Target, a MoaD/ThiS family protein from a Desulfurococcaceae archaeon (possibly one domain of it): MVKVRVTYIGSLADVLGLHTEVIEISSDNAVITVGELIKFLCLTRPSFKTFMGSVPLLHVFIDDKEASASDTLKEGDKVTLMPPLYEGG

Starting binder, a nanobody of 116 residues: QVQLQESGGGLVQAGGSLRLSCAASGNILSNYIFGWYRQAPGKEREFVAGISSTATASADSVKGRFTISRDNAKNTVYLQMNSLKPEDTAVYYCAALGASDSGIYWGQGTQVTVSS

Predicted complex (target, then binder):
Amino acid sequence: MVKVRVTYIGSLADVLGLHTEVIEISSDNAVITVGELIKFLCLTRPSFKTFMGSVPLLHVFIDDKEASASDTLKEGDKVTLMPPLYEGG
Amino acid sequence: QVQLQESGGGLVQAGGSLRLSCAASGNILSNYIFGWYRQAPGKEREFVAGISSTATASADSVKGRFTISRDNAKNTVYLQMNSLKPEDTAVYYCAALGASDSGIYWGQGTQVTVSS
């Protein structure tokens, strides 16, 4: 059982109507990846899936360090999801 | 394209058990994940349980009573529902999430009615 606190930044929070939640995931090896977390969020929140399709990428941080889909999560990790900011010309 | 067909719903007495099946067909890859949702009259559709190749998650309201599982050889996902309560009465929907830019595929739903 892995509990992760997920925080949504900016327009992502607006689309979902919440800024943070705790998600519980059961795994045989008690370890899940960032990629698996994202898939479960898409499953639990269809509007999150729609938002993912509307941006070129989503930045993921574990305890303030940027992470990739293959990085693992542990019990009590804090995950921040941040959509890209605009780039000036 | 993925197609989903639920079955196994019906009428059951409180305290009873029921197993729902979701048969999936089409282009199903090993990294697809599946879920069960339910919608009671007058309420929004809510997440019940989900399963990936390595992990599961379930809503707090069904933890300890419902178990999601899958049989990859049959491309079928199951929801074993035990200790059923009248408040579990709803239409239950199967859903699948495929490759990264695919939408969510939905089944037609199967009615579960729990009588006292």

The site centered on a helical surface of the target that included E36, K39, F40, L43 and K49, and extended to a strand and loop at E24 to S27. The nanobody's CDR1 lay against the helical part, CDR2 spanned F40 and the strand, CDR3 reached K49, and framework residues Y37 and F47 covered the target's L43. Residues are numbered sequentially along each chain, not by an antibody scheme.

All structures and binding outcomes here were computed, and none was measured in an assay. Each design was made from, and compared with, the reference: the best nanobody up to that point.

## Design 1: positions 35 and 102

The swaps were G to M at position 35 in CDR1 and S to W at position 102 in CDR3. G35 had grazed the target's L43, and the backbone of S102 had hydrogen-bonded to its K49. Predicted affinity fell sharply. No reliable pose emerged; either larger side chain may have crowded the interface.

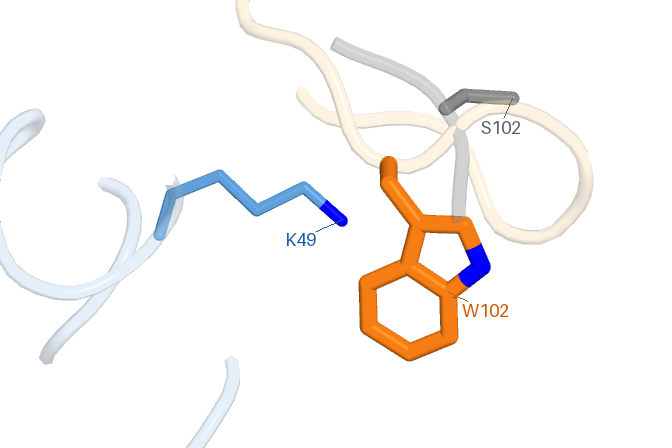
S to W at position 102 near target K49, laid onto the reference pose, with the old side chain gray, the new one orange and target residues blue. Throughout, dashed lines are the polar contacts of just the one model drawn; some don't hold up in repeat predictions, and the text doesn't count them.

## Design 2: positions 54 and 56

CDR2 received T to R at position 54 and T to H at position 56. T54 had hydrogen-bonded to the target's E36, while T56 had paired backbone to backbone with its S26. This design ranked far worse and could not be placed with confidence. Arginine can pair with glutamate in principle, but the loop may not have accommodated the longer residue, the histidine ring, or both.

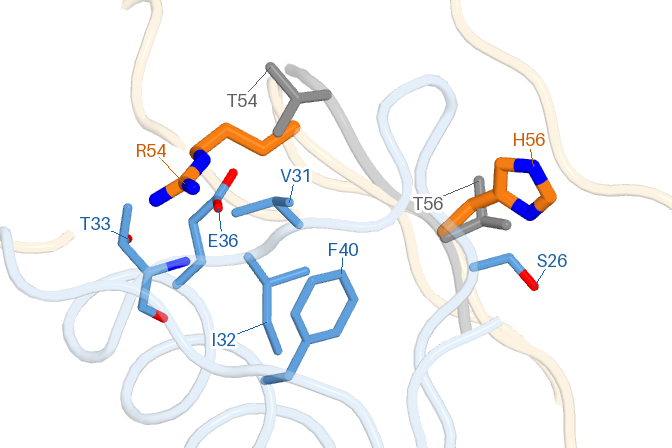
T to R at position 54 and T to H at position 56, laid onto the reference pose near target S26, E36 and F40.

## Design 3: positions 52 and 54

Here CDR2 had S to D at position 52 and T to I at position 54. S52 had rested on the target's F40, beside the bond from T54 to target E36. The predicted effect was strongly negative, leaving the pose uncertain. Aspartate could have been repelled by E36, and isoleucine had no hydroxyl to offer it.

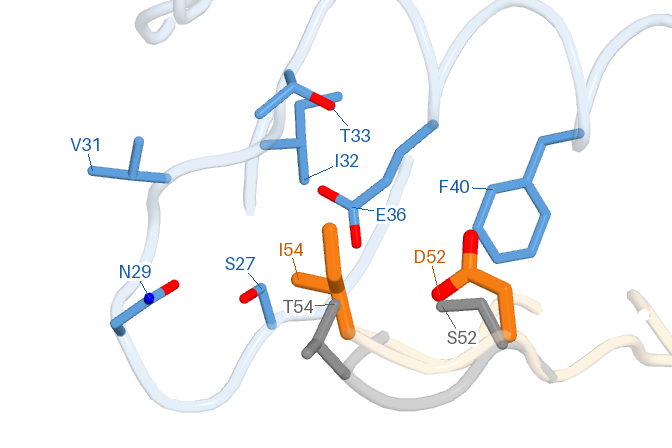
S to D at position 52 and T to I at position 54, laid onto the reference pose near target S27, E36 and F40.

## Design 4: position 56

The only swap was T to I at position 56, the CDR2 residue whose backbone bonded to target S26. The nanobody was predicted to bind much worse, and no dependable pose was found. A backbone bond does not use the side chain, so the old contact alone did not explain this. Threonine's hydroxyl or smaller size may have helped hold CDR2 against the strand.

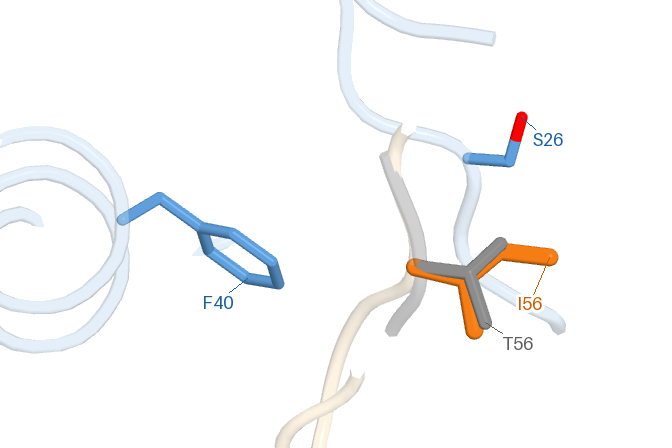
T to I at position 56, laid onto the reference pose near target S26 and F40.

## Design 5: positions 31 and 57

This design combined N to V at position 31 in CDR1 with A to K at position 57 in CDR2. N31 had made a backbone hydrogen bond to target K39, and A57 had nestled against target I25 and F40. It was expected to be a far weaker binder, with no settled pose. A long, charged lysine seemed ill suited to that hydrophobic spot, though the valine could also have contributed.

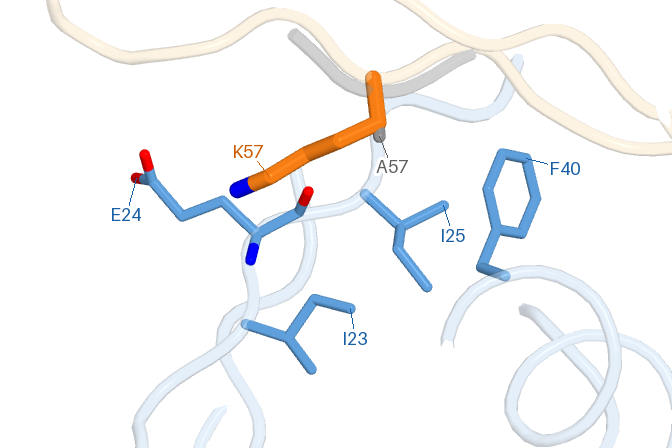
A to K at position 57, laid onto the reference pose near target E24, I25 and F40.

## Design 6: positions 51 and 54

The CDR2 swaps were I to S at position 51 and T to A at position 54. I51 had only brushed the target's F40, whereas T54 had bonded to its E36. The pair ranked worse. The pose was again uncertain. Alanine removed the hydroxyl that could bond to E36, and losing the isoleucine may have loosened the nanobody's own packing.

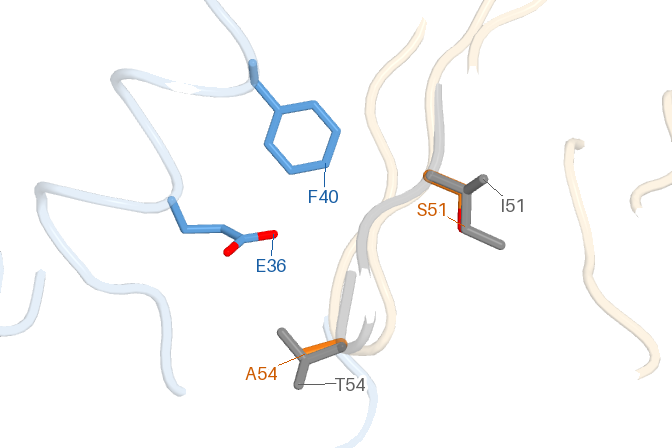
I to S at position 51 and T to A at position 54, with target E36 and F40.

## Design 7: position 52

S to N at position 52 replaced the CDR2 serine lying on target F40. Predicted affinity dropped steeply, and the complex could not be modelled reliably. Asparagine is uncharged and only modestly larger, which suggested that space here was tight, and that size as well as charge could have counted against the earlier aspartate.

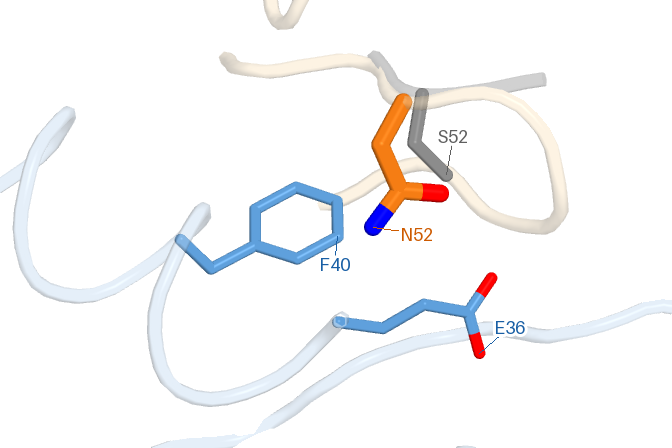
S to N at position 52, laid onto the reference pose near target E36 and F40.

## Design 8: position 102

In CDR3, S to N at position 102 changed a residue whose backbone bonded to target K49. The predicted effect was about neutral, and the starting nanobody remained the reference. N102 made only glancing contact with K49, so that particular bond appeared dispensable.

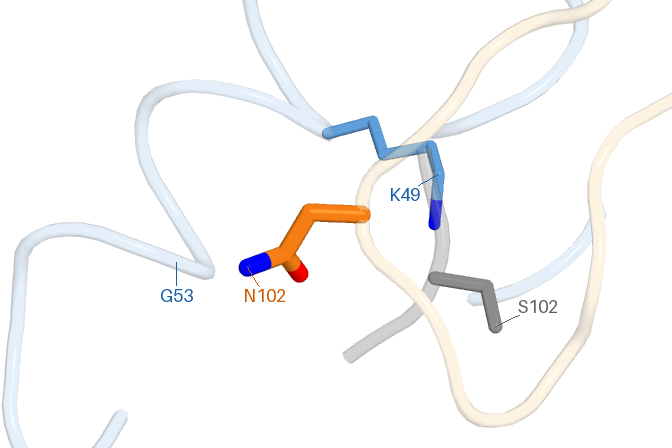
S to N at position 102, with target K49 and G53.

## Design 9: position 99

The swap was A to L at position 99 in CDR3, where alanine had scarcely reached target K49. This design was predicted to bind better and became the reference. L99 packed against target K39, probably using the hydrocarbon stretch of the lysine as a hydrophobic surface. The nanobody's G98 also gained a backbone hydrogen bond to target K49, while its N31 lost the one to K39.

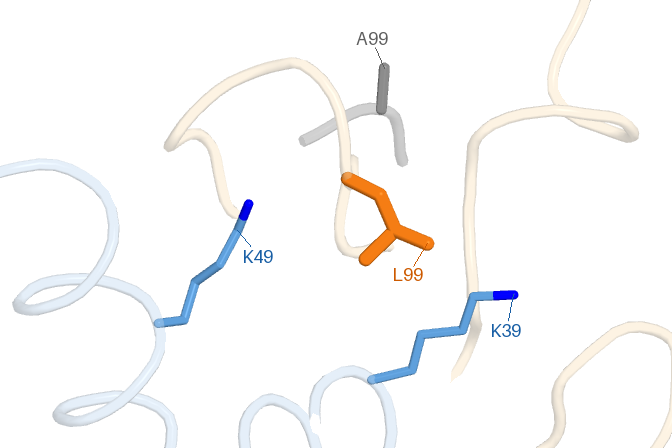
A to L at position 99, with target K39 and K49.

## Design 10: position 52

Next came S to R at position 52. In the new reference, S52 both lay on target F40 and hydrogen-bonded to target E36. The result ranked far worse, without a trustworthy pose. Even a charge complementary to E36 did not help: acidic, neutral and basic replacements were all larger than serine, making size the likeliest common problem.

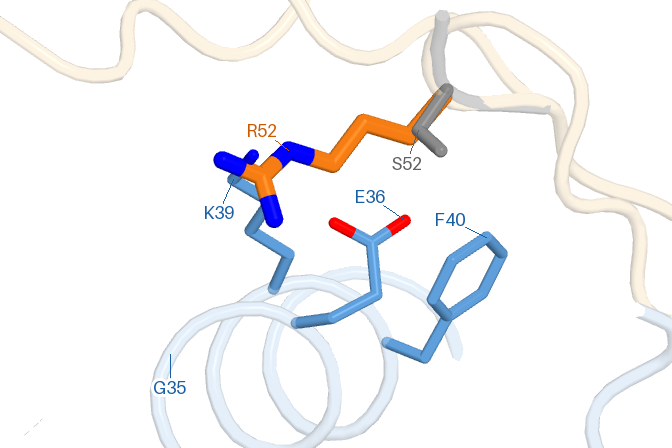
S to R at position 52, laid onto the reference pose near target E36, K39 and F40.

## Design 11: position 34

F to M at position 34 altered a CDR1 residue in marginal contact with target L43. A weaker binder was expected from this swap. M34 touched L43 just as lightly, and the neighboring I33 gained packing on target F40, so the contacts did not account for the decline. The phenylalanine may have supported the nanobody's fold.

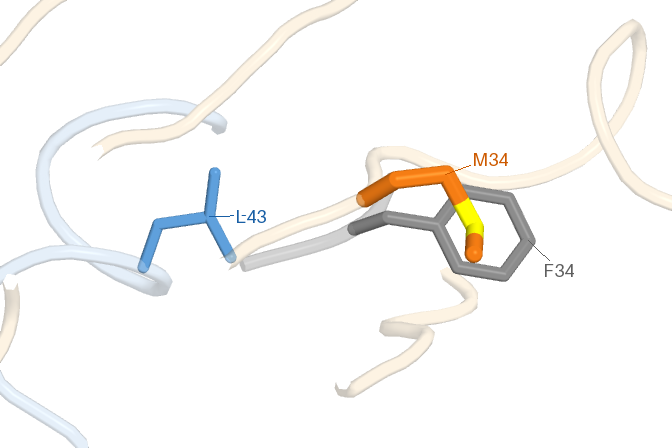
F to M at position 34, with target L43.

## Design 12: positions 28 and 98

The swaps were I to S at position 28 in CDR1 and G to P at position 98 in CDR3. I28 had no persistent contact with the target, and G98 had bonded through its backbone to target K49. Predicted affinity rose greatly, and both swaps joined L99 in the reference. P98 kept the bond, while S28 stayed clear of the target. Proline may have stiffened CDR3 in a useful shape, and serine may have removed an exposed hydrophobic patch, but neither swap was tried alone.

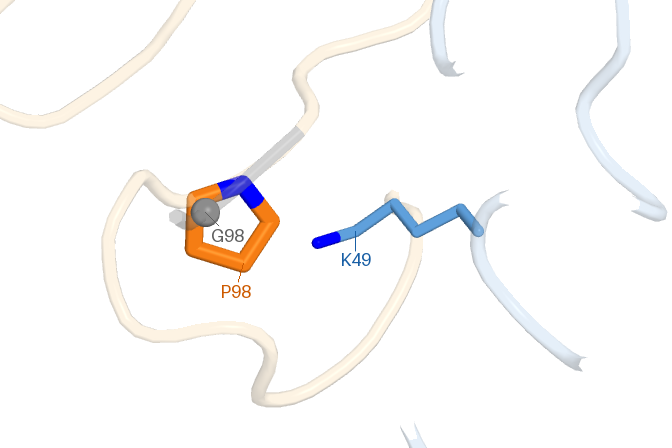
G to P at position 98, with target K49.

## Design 13: positions 33 and 57

This design paired I to V at position 33 in CDR1 with A to L at position 57 in CDR2. I33 had packed against target K39 and L43, and A57 against target F40. The predicted effect was negative.

V33 added contact with target F40, L57 also reached target I25 and T44, and the backbones of the nanobody's P98 and D101 bonded to target K39. However, P98 lost its bond to target K49, and the nanobody's Y37 and I104 came off target P46. The binder seemed to have shifted, giving up more than it gained.

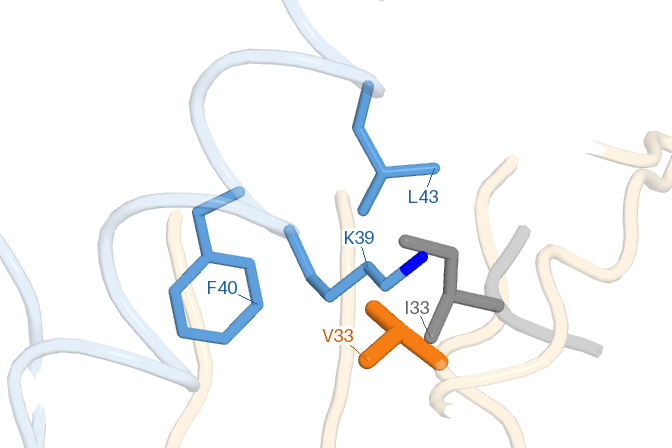
I to V at position 33, with target K39, F40 and L43.

## Design 14: positions 57 and 102

A to L at position 57 was combined with S to V at position 102. In the reference, A57 sat on target F40 and S102 only skimmed target K49. The design was predicted to bind far worse. L57 stayed on F40 and V102 made a backbone bond to K49, but the P98 bond to K49 and the packing of Y37 and I104 on target P46 disappeared. Leucine may have wedged the binder out of position, although it was never tested by itself.

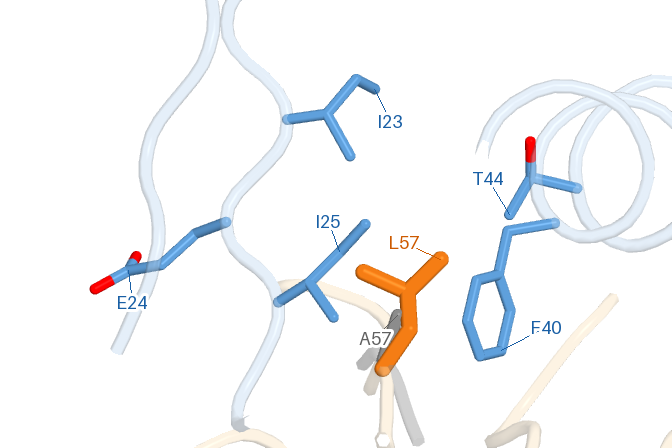
A to L at position 57, with target I25, F40 and T44.

## Design 15: position 53

S to A at position 53 changed a CDR2 residue with no lasting target contact. Predicted affinity was essentially unchanged, and the swap was not kept. Alanine made no steady contact either, suggesting that this hydroxyl mattered little.

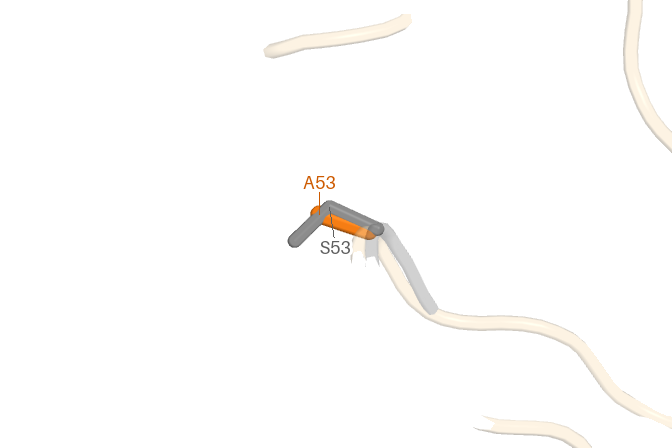
S to A at position 53, with no target residue close enough to be drawn.

## Design 16: positions 33 and 53

The swaps were I to V at position 33, which had packed on target K39 and L43, and S to A at position 53, which lay off the target. This combination ranked worse. V33 retained both contacts and A53 made none, yet Y37 and I104 again left target P46, and P98 lost its bond to target K49. Since the alanine alone was neutral, valine was the likely cause, perhaps because the shorter side chain changed how the binder sat.

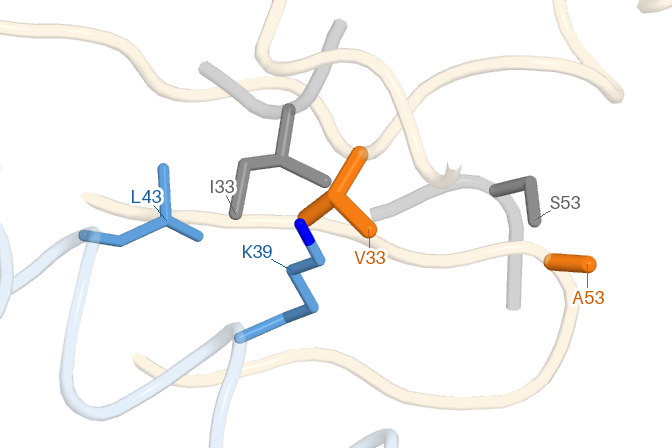
I to V at position 33 and S to A at position 53, with target K39 and L43.

## What the predictions favored

Design 12 was the best overall, carrying S28, P98 and L99. It ranked far better than the starting nanobody, and its interface was modelled with confidence.

Final sequence: QVQLQESGGGLVQAGGSLRLSCAASGNSLSNYIFGWYRQAPGKEREFVAGISSTATASADSVKGRFTISRDNAKNTVYLQMNSLKPEDTAVYYCAALPLSDSGIYWGQGTQVTVSS

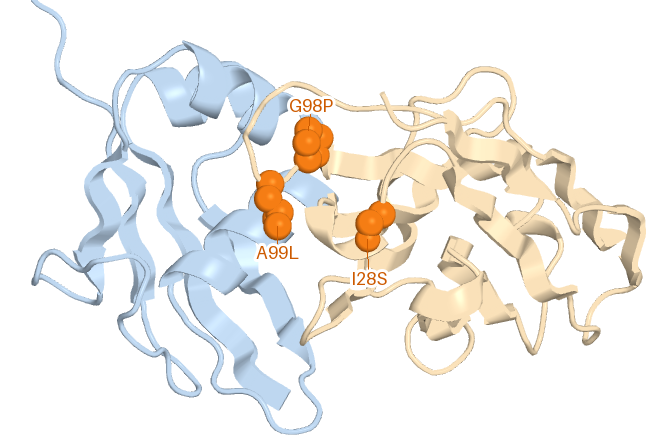
The final complex, with the target pale blue, the binder pale orange and the side chains that differ from the start as orange spheres.

The predictions favored hydrophobic cover for the target's helical surface. The nanobody's I33, Y37, F47 and L97 surrounded target L43, with Y37 also bonding to its backbone, and Y37, I104 and W106 covered target P46. The target's lysines served as packing surfaces too: K39 took the binder's L99 and I33, while K49 took L97, I104 and a backbone bond from P98. Proline there was favored in combination with serine at position 28.

In CDR2, the predictions favored small side chains. Serine at 52 and threonine at 54 supplied hydrogen bonds to target E36, alanines at 55 and 57 lay on target F40, and threonine at 56 paired with the backbone of target S26. Alanine at 53 and asparagine at 102 were tolerated without predicted gain.

The swaps to avoid were larger residues at 52, isoleucine at 56, methionine at 34 and probably valine at 33. Replacing T54 or enlarging A57 was also disfavored, though only tested alongside other swaps. New contacts did not improve predicted binding when they came at the expense of the packing on target P46 and the bond from P98 to target K49.